Fitting a helical minibinder to chorismate mutase

The target, chorismate mutase from Pseudomonas, presents a chemically mixed site. Along its helices, small residues and aliphatic side chains lie among polar and basic groups, with a loop close by. A binder has to cover the nonpolar surface while making up for the water it strips from the polar groups.

Target sequence: MSGDELGLLRNEIDSLDEEIIRILALRFVATSKVGAIKAAQSLDAVDPSREAAQAQRYAVLAAQYGVGTELVQKVFRAVIDEAVENHKAIRNSTPL

Starting minibinder, 94 residues: MSEKKKKALEAAERLKKRAKEIGRDDIAELAELFIEIIENGPNIYEQAEKGYMYLAEIGEKIKEKGIKDKELKKLVMELLKELNKYVEEELFNN

Folding the sequences together gives this model.
């Protein structure tokens, strides 16, 4: 009970961590694509932010899967902040 | 390189050329950064994320500076279309 069971569980955790990171990368691609679509389409129009709706949705999903709501909010705040910082970095690196 | 990657790079080259023709070196530089990340990015996730971000910044700059050039706007839409095809192929084998 046994080093083999612990080893299998560590492998499972490692696989889950890999999947979390892969899904995070895909999420950054998707949000960047949304930004590109909005920029291309709103050469004549402007769309509003979905931030408040997402926060409420995260709270519902956290409850549904039994994950701490505050933890989920912190995780997605960090993800959103990183996306914003990456966008700022590109903006700051372009000539004025 | 894949055909879809080549078409995305060709669309970006056309956008860069048009930007230079109308005196927008700032947009031409963004198009060059797009080309560099698609050619040299270490994996499809970084290529796609940054490619879309550079394209978004081009679109925002067109709006911010009040650029009226119809060909430039058309080339932005064409590049978005070709980038979508490339990214979908690489992430989903489509």
């Amino acid at each position: 009970m046994s080093g083999d069971e612990l080893g299998l569980l560590r492998n499972e955790i490692d696989s889950l961590d890999e999947e979390i990171i892969r899904i995070l990368a895909l999420r950054f691609v998707a949000t960047s694509k949304v930004g590109a679509i909005k920029a291309a389409q709103s050469l004549d129009a402007v769309d509003p932010s979905r931030e408040a709706a997402q926060a409420q949705r995260y709270a519902v999903l956290a409850a549904q899967y039994g994950v701490g709501t505050e933890l989920v909010q912190k995780v997605f705040r960090a993800v959103i902040d990183e996306a914003v910082e990456n966008h700022k970095a590109i903006r700051n690196s372009t000539p004025l | 390189m894949s055909e879809k990657k080549k078409k995305a790079l060709e669309a970006a080259e056309r956008l860069k050329k048009r930007a230079k023709e109308i005196g927008r070196d700032d947009i031409a530089e963004l198009a060059e950064l797009f080309i560099e990340i698609i050619e040299n990015g270490p994996n499809i996730y970084e290529q796609a994320e940054k490619g879309y971000m550079y394209l978004a910044e081009i679109g925002e700059k067109i709006k911010e500076k009040g650029i009226k050039d119809k060909e430039l706007k058309k080339l932005v839409m064409e590049l978005l279309k070709e980038l979508n095809k490339y990214v979908e192929e690489e992430l989903f084998n489509n």

All structures and outcomes here are computed, with binding judged from models of the complex and never measured. Each step edits the parent, meaning the best design so far.

1. The edit D26S shortens an aspartate in binder helix 2 that grazes target P95. Afterward, the binder is predicted to hold the target about as tightly as the parent does, and the edit is not kept. The serine rests against target L96, apparently an even trade of contacts along the target's terminal loop.

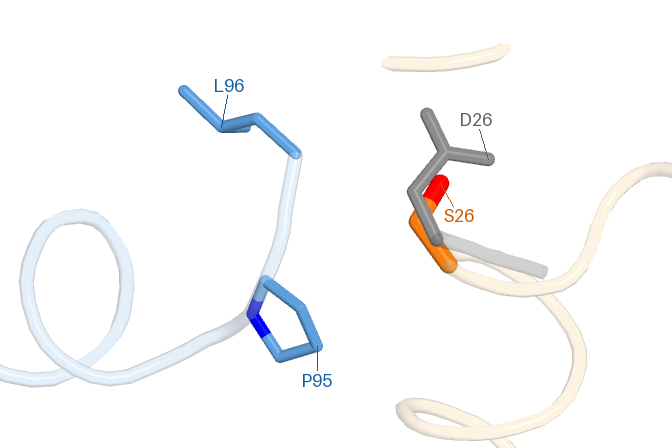
D26S beside target P95 and L96, with the old side chain gray, the new one orange and target residues blue. Here and below, any dashes link polar atoms that lie close in one sampled model; the text follows the consensus of the predictions, so the two can differ.

2. E60V/E64W replaces two glutamates in binder helix 3, the first lying against target A39 and the second just reaching target R91. The variant shows poorer predicted binding and is dropped. The valine only brushes target A39 and R91, the tryptophan finds no steady partner, and binder E49 loses its hydrogen bond to target N86. Nonpolar groups may be poor substitutes for acids near an arginine, though neither edit can be blamed alone.

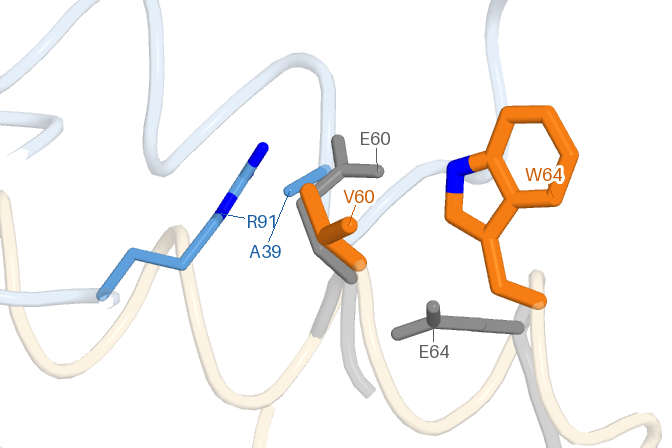
E60V/E64W with target A39 and R91.

3. E49N alters a helix 3 glutamate that packs against target F28 and hydrogen-bonds to target N86, with a backbone hydrogen bond to target S32 as well. The edit is expected to make the binder inferior to the parent, which stays. The asparagine bonds to target S32 but loses the other two partners, and binder Y52 slips off target V29. The shorter side chain probably cannot span both target helices.

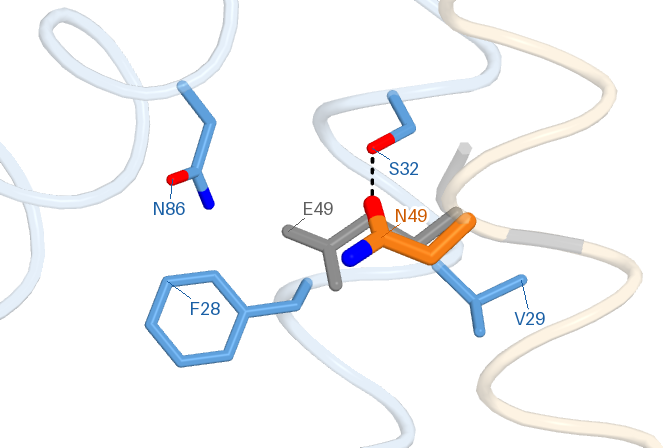
E49N with target F28, V29, S32 and N86.

4. V87H puts histidine in place of a valine in binder helix 4 that lightly touches target V29. The computed outcome for binding is essentially no change, and the valine stays. The histidine makes no lasting contact, which suggests that this position contributes little with either residue.

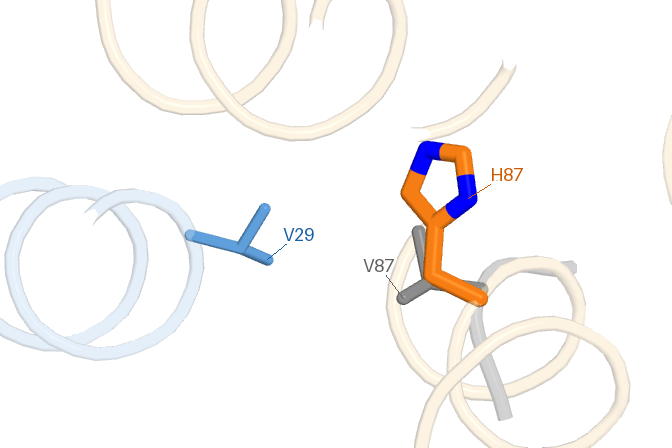
V87H with target V29.

5. Y52V/E57F changes two helix 3 residues: a tyrosine lying across target V29, S32, K33 and A36, and a glutamate resting on target R91. After these edits, the binder is predicted to hold on far more loosely than the parent, and both are discarded. No reliable arrangement of the complex emerges, so new contacts cannot be read. Loss of the broad aromatic surface is a plausible cause, but this step does not separate the edits.

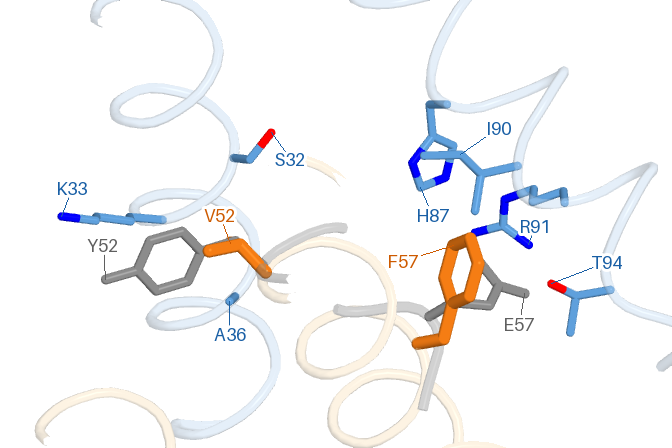
Y52V/E57F with target S32, K33, A36, H87, I90, R91 and T94.

6. Y52R changes only that tyrosine, which covers the target helix from V29 to A36. The variant shows much poorer predicted binding and is set aside. Its placement on the target is again uncertain, so replacing the tyrosine alone can cause a large loss. Arginine probably lacks the ring's fit, and it would bring positive charge close to target K33.

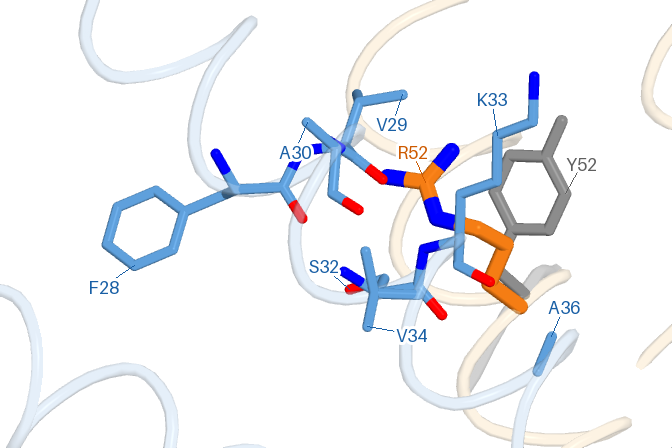
Y52R laid onto the parent's pose, with target residues including V29, S32, K33 and A36.

7. Y52E/E64Q puts an acid in place of the same tyrosine beside target K33 and neutralizes the glutamate that grazes target R91. The pair is expected to make the binder far inferior to the parent and is not kept. The model gives no dependable bound position. Since branched, basic and acidic replacements of binder Y52 all accompany large losses, the ring's shape and area seem the likeliest explanation.

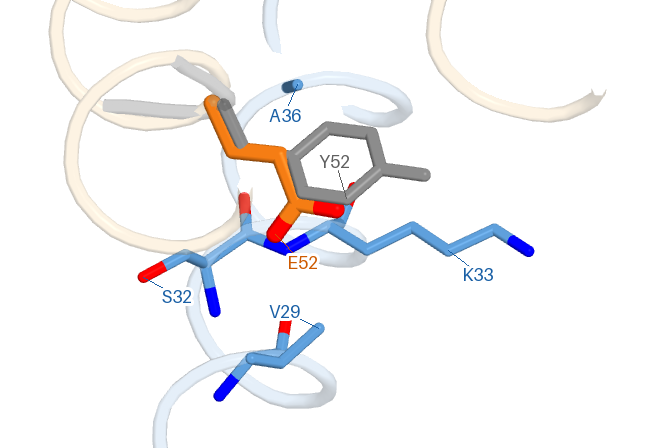
Y52E laid onto the parent's pose, with target V29, S32, K33 and A36.

8. K63E reverses the charge of a helix 3 lysine that skims target S42, L43 and A45. The modelled outcome is no real change in binding, so the parent stands. The glutamate hydrogen-bonds to target S42, binder D26 meets target L96, and binder E60 trades packing on target A39 for a salt bridge to target R91. The new polar contacts may only just repay the cost of displacing water.

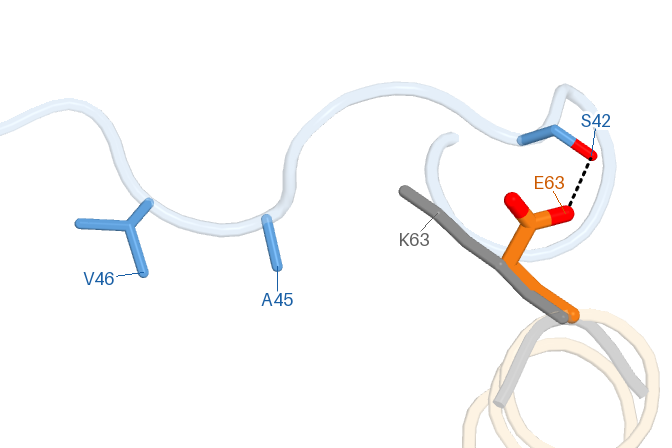
K63E with target S42, A45 and V46.

9. N84Y enlarges a helix 4 asparagine that scarcely reaches target K33. Afterward, the binder's predicted grip is about as tight as the parent's, and the edit is left behind. The tyrosine packs against target K33, while binder E88 loses its salt bridge to that lysine. The gain and the loss may cancel.

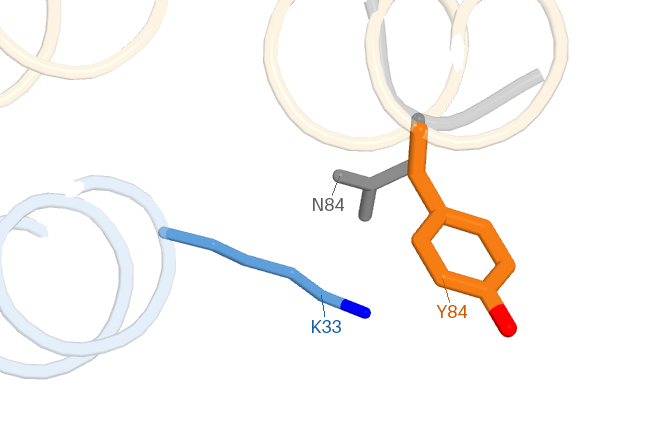
N84Y with target K33.

10. E88V removes the helix 4 carboxylate that pairs with target K33. The variant shows roughly unchanged binding in the model and is not adopted. The valine has no stable contact with the target, so the salt bridge appears dispensable, as ion pairs exposed to water often are.

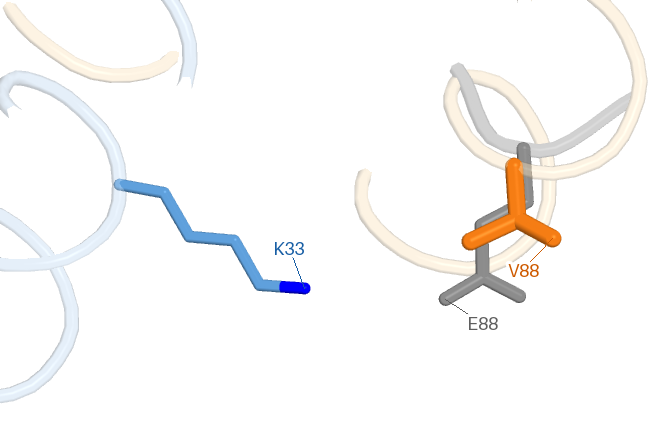
E88V with target K33.

11. M53L exchanges a helix 3 methionine that sits against target N86, H87 and I90. The edit is predicted to make the binder superior to the parent, and this variant becomes the new parent. The leucine keeps target N86 and I90 and meets target S32 in place of H87. Its branched, less flexible side chain may fit better between the two target helices and give up less freedom on binding.

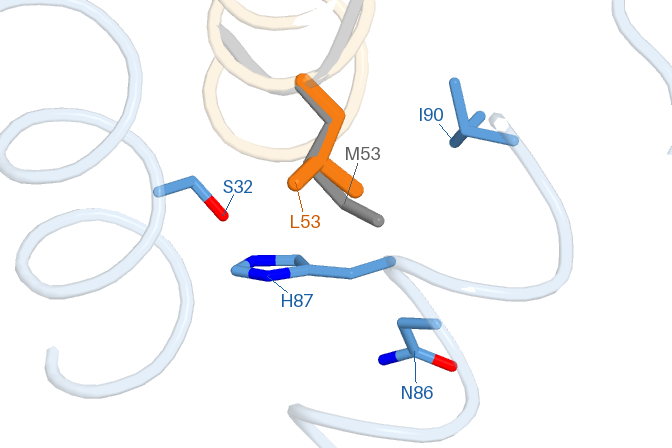
M53L with target S32, N86, H87 and I90.

12. In helix 3, Y54F/E64D takes the hydroxyl from a tyrosine resting on target I90 and shortens a glutamate that now forms a salt bridge with target R91. The computed outcome for binding is about the same, and neither edit is kept. The phenylalanine still covers target I90, whereas the aspartate has no steady partner. The ring seems sufficient, and this salt bridge appears to add little.

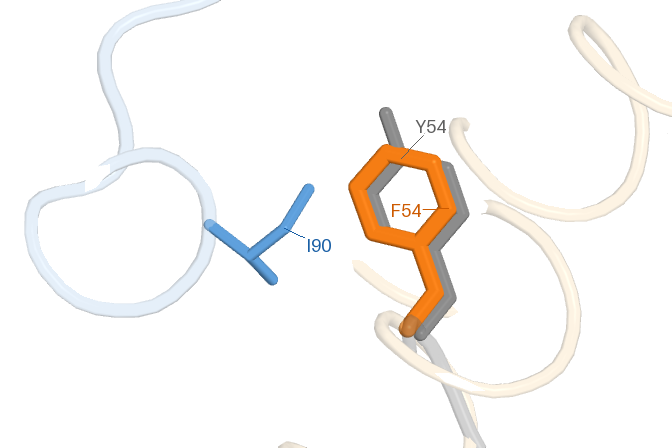
Y54F with target I90.

13. A56G removes the methyl group with which this helix 3 position presses on target A36. After the edit, the binder is expected to hold the target more loosely than the parent does, so the alanine stays. The glycine makes only glancing contact with target A36 and A39. Lost packing is a likely cause, and glycine also tends to destabilize helices.

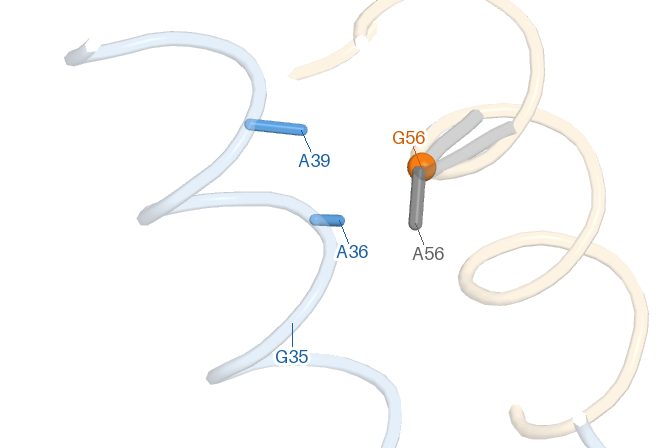
A56G with target G35, A36 and A39.

14. A56R/G59H enlarges both the alanine on target A36 and a helix 3 glycine that hardly reaches target A39. The variant shows better predicted binding and becomes the parent. The arginine lies along target G35, A36 and H87, and the histidine covers target A39 and A40. Binder E60 gains a salt bridge to target R91, while binder E49 and L80 lose their packing on target V29 and I37, respectively. The larger side chains probably fill space over the target's small residues, although the credit cannot be divided between them.

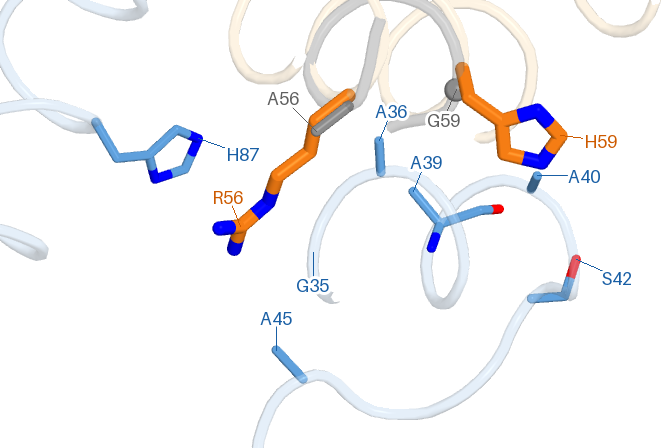
A56R/G59H with target G35, A36, A39, A40, S42, A45 and H87.

15. H59R/K61E replaces the histidine on target A39 and A40, along with a helix 3 lysine that brushes target P95 and L96. The pair is predicted to leave the binder far inferior to the parent and is discarded. The complex cannot be placed with confidence, so no new contacts explain the loss. Arginine may fit the alanine patch badly, or the added acid may unsettle a helix already rich in glutamate.

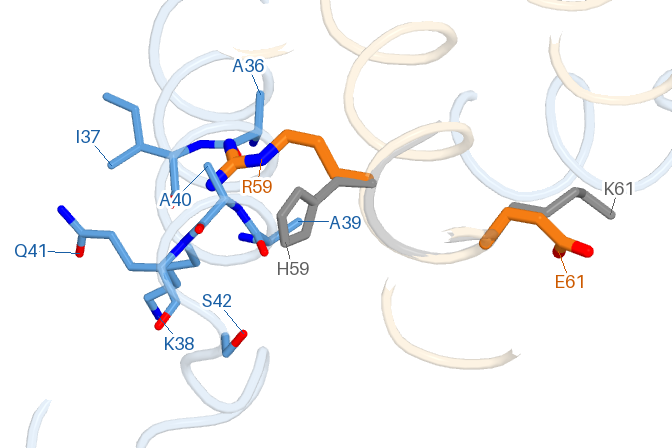
H59R/K61E laid onto the parent's pose, with target residues A36 through S42.

16. M77L changes a helix 4 methionine that leans on target A40. The modelled outcome is no appreciable change in binding, and the methionine stays. The shorter leucine only grazes target A40, suggesting that close packing from this position matters little.

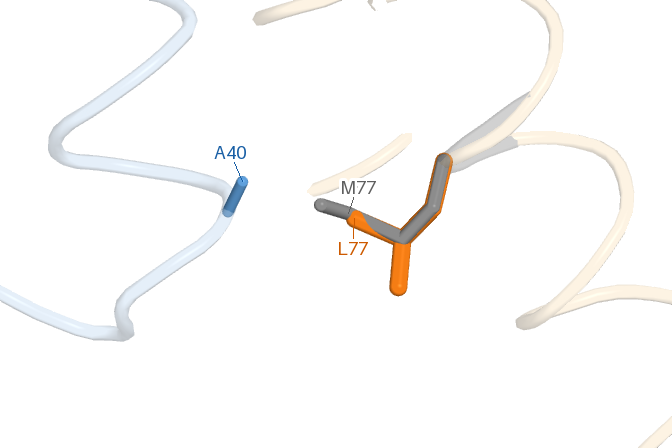
M77L with target A40.

The best design is that of step 14, carrying M53L/A56R/G59H. It is predicted to bind far better than the starting design, and its interface is modelled with confidence.

Final sequence: MSEKKKKALEAAERLKKRAKEIGRDDIAELAELFIEIIENGPNIYEQAEKGYLYLREIHEKIKEKGIKDKELKKLVMELLKELNKYVEEELFNN

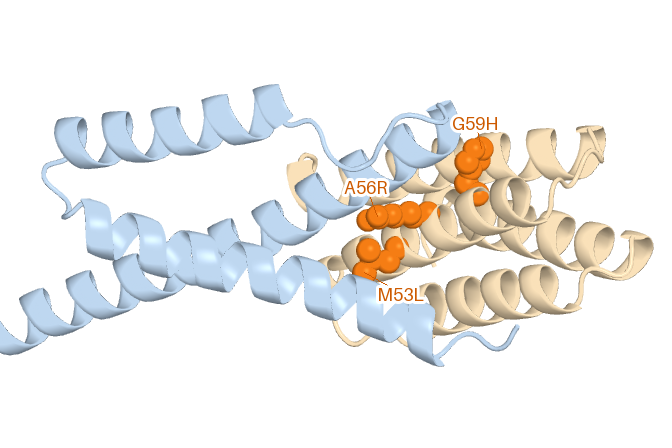
The final complex, with the target pale blue, the binder pale orange and the side chains of M53L/A56R/G59H as orange spheres.

The predictions favor a binder whose helix 3 carries the interface and reaches both target helices. They favor tyrosine at binder position 52, lying over target S32, K33 and A36, and glutamate at 49, long enough to reach target F28 and N86. Leucine is preferred to methionine at 53, between target S32 and I90. Arginine at 56 and histidine at 59, supported only as a pair, cover the small target residues G35, A36, A39 and A40.

Binder glutamates 57, 60 and 64 all pair with target R91 in the final model, though the bridge from 64 appears expendable. The edits tried in helices 2 and 4 make little computed difference. The predictions argue against replacing binder Y52, shortening E49 or placing glycine at 56, and against the combinations E60V/E64W and H59R/K61E. Overall, they favor close fit along helix 3 over extra polar contacts at the edge of the site.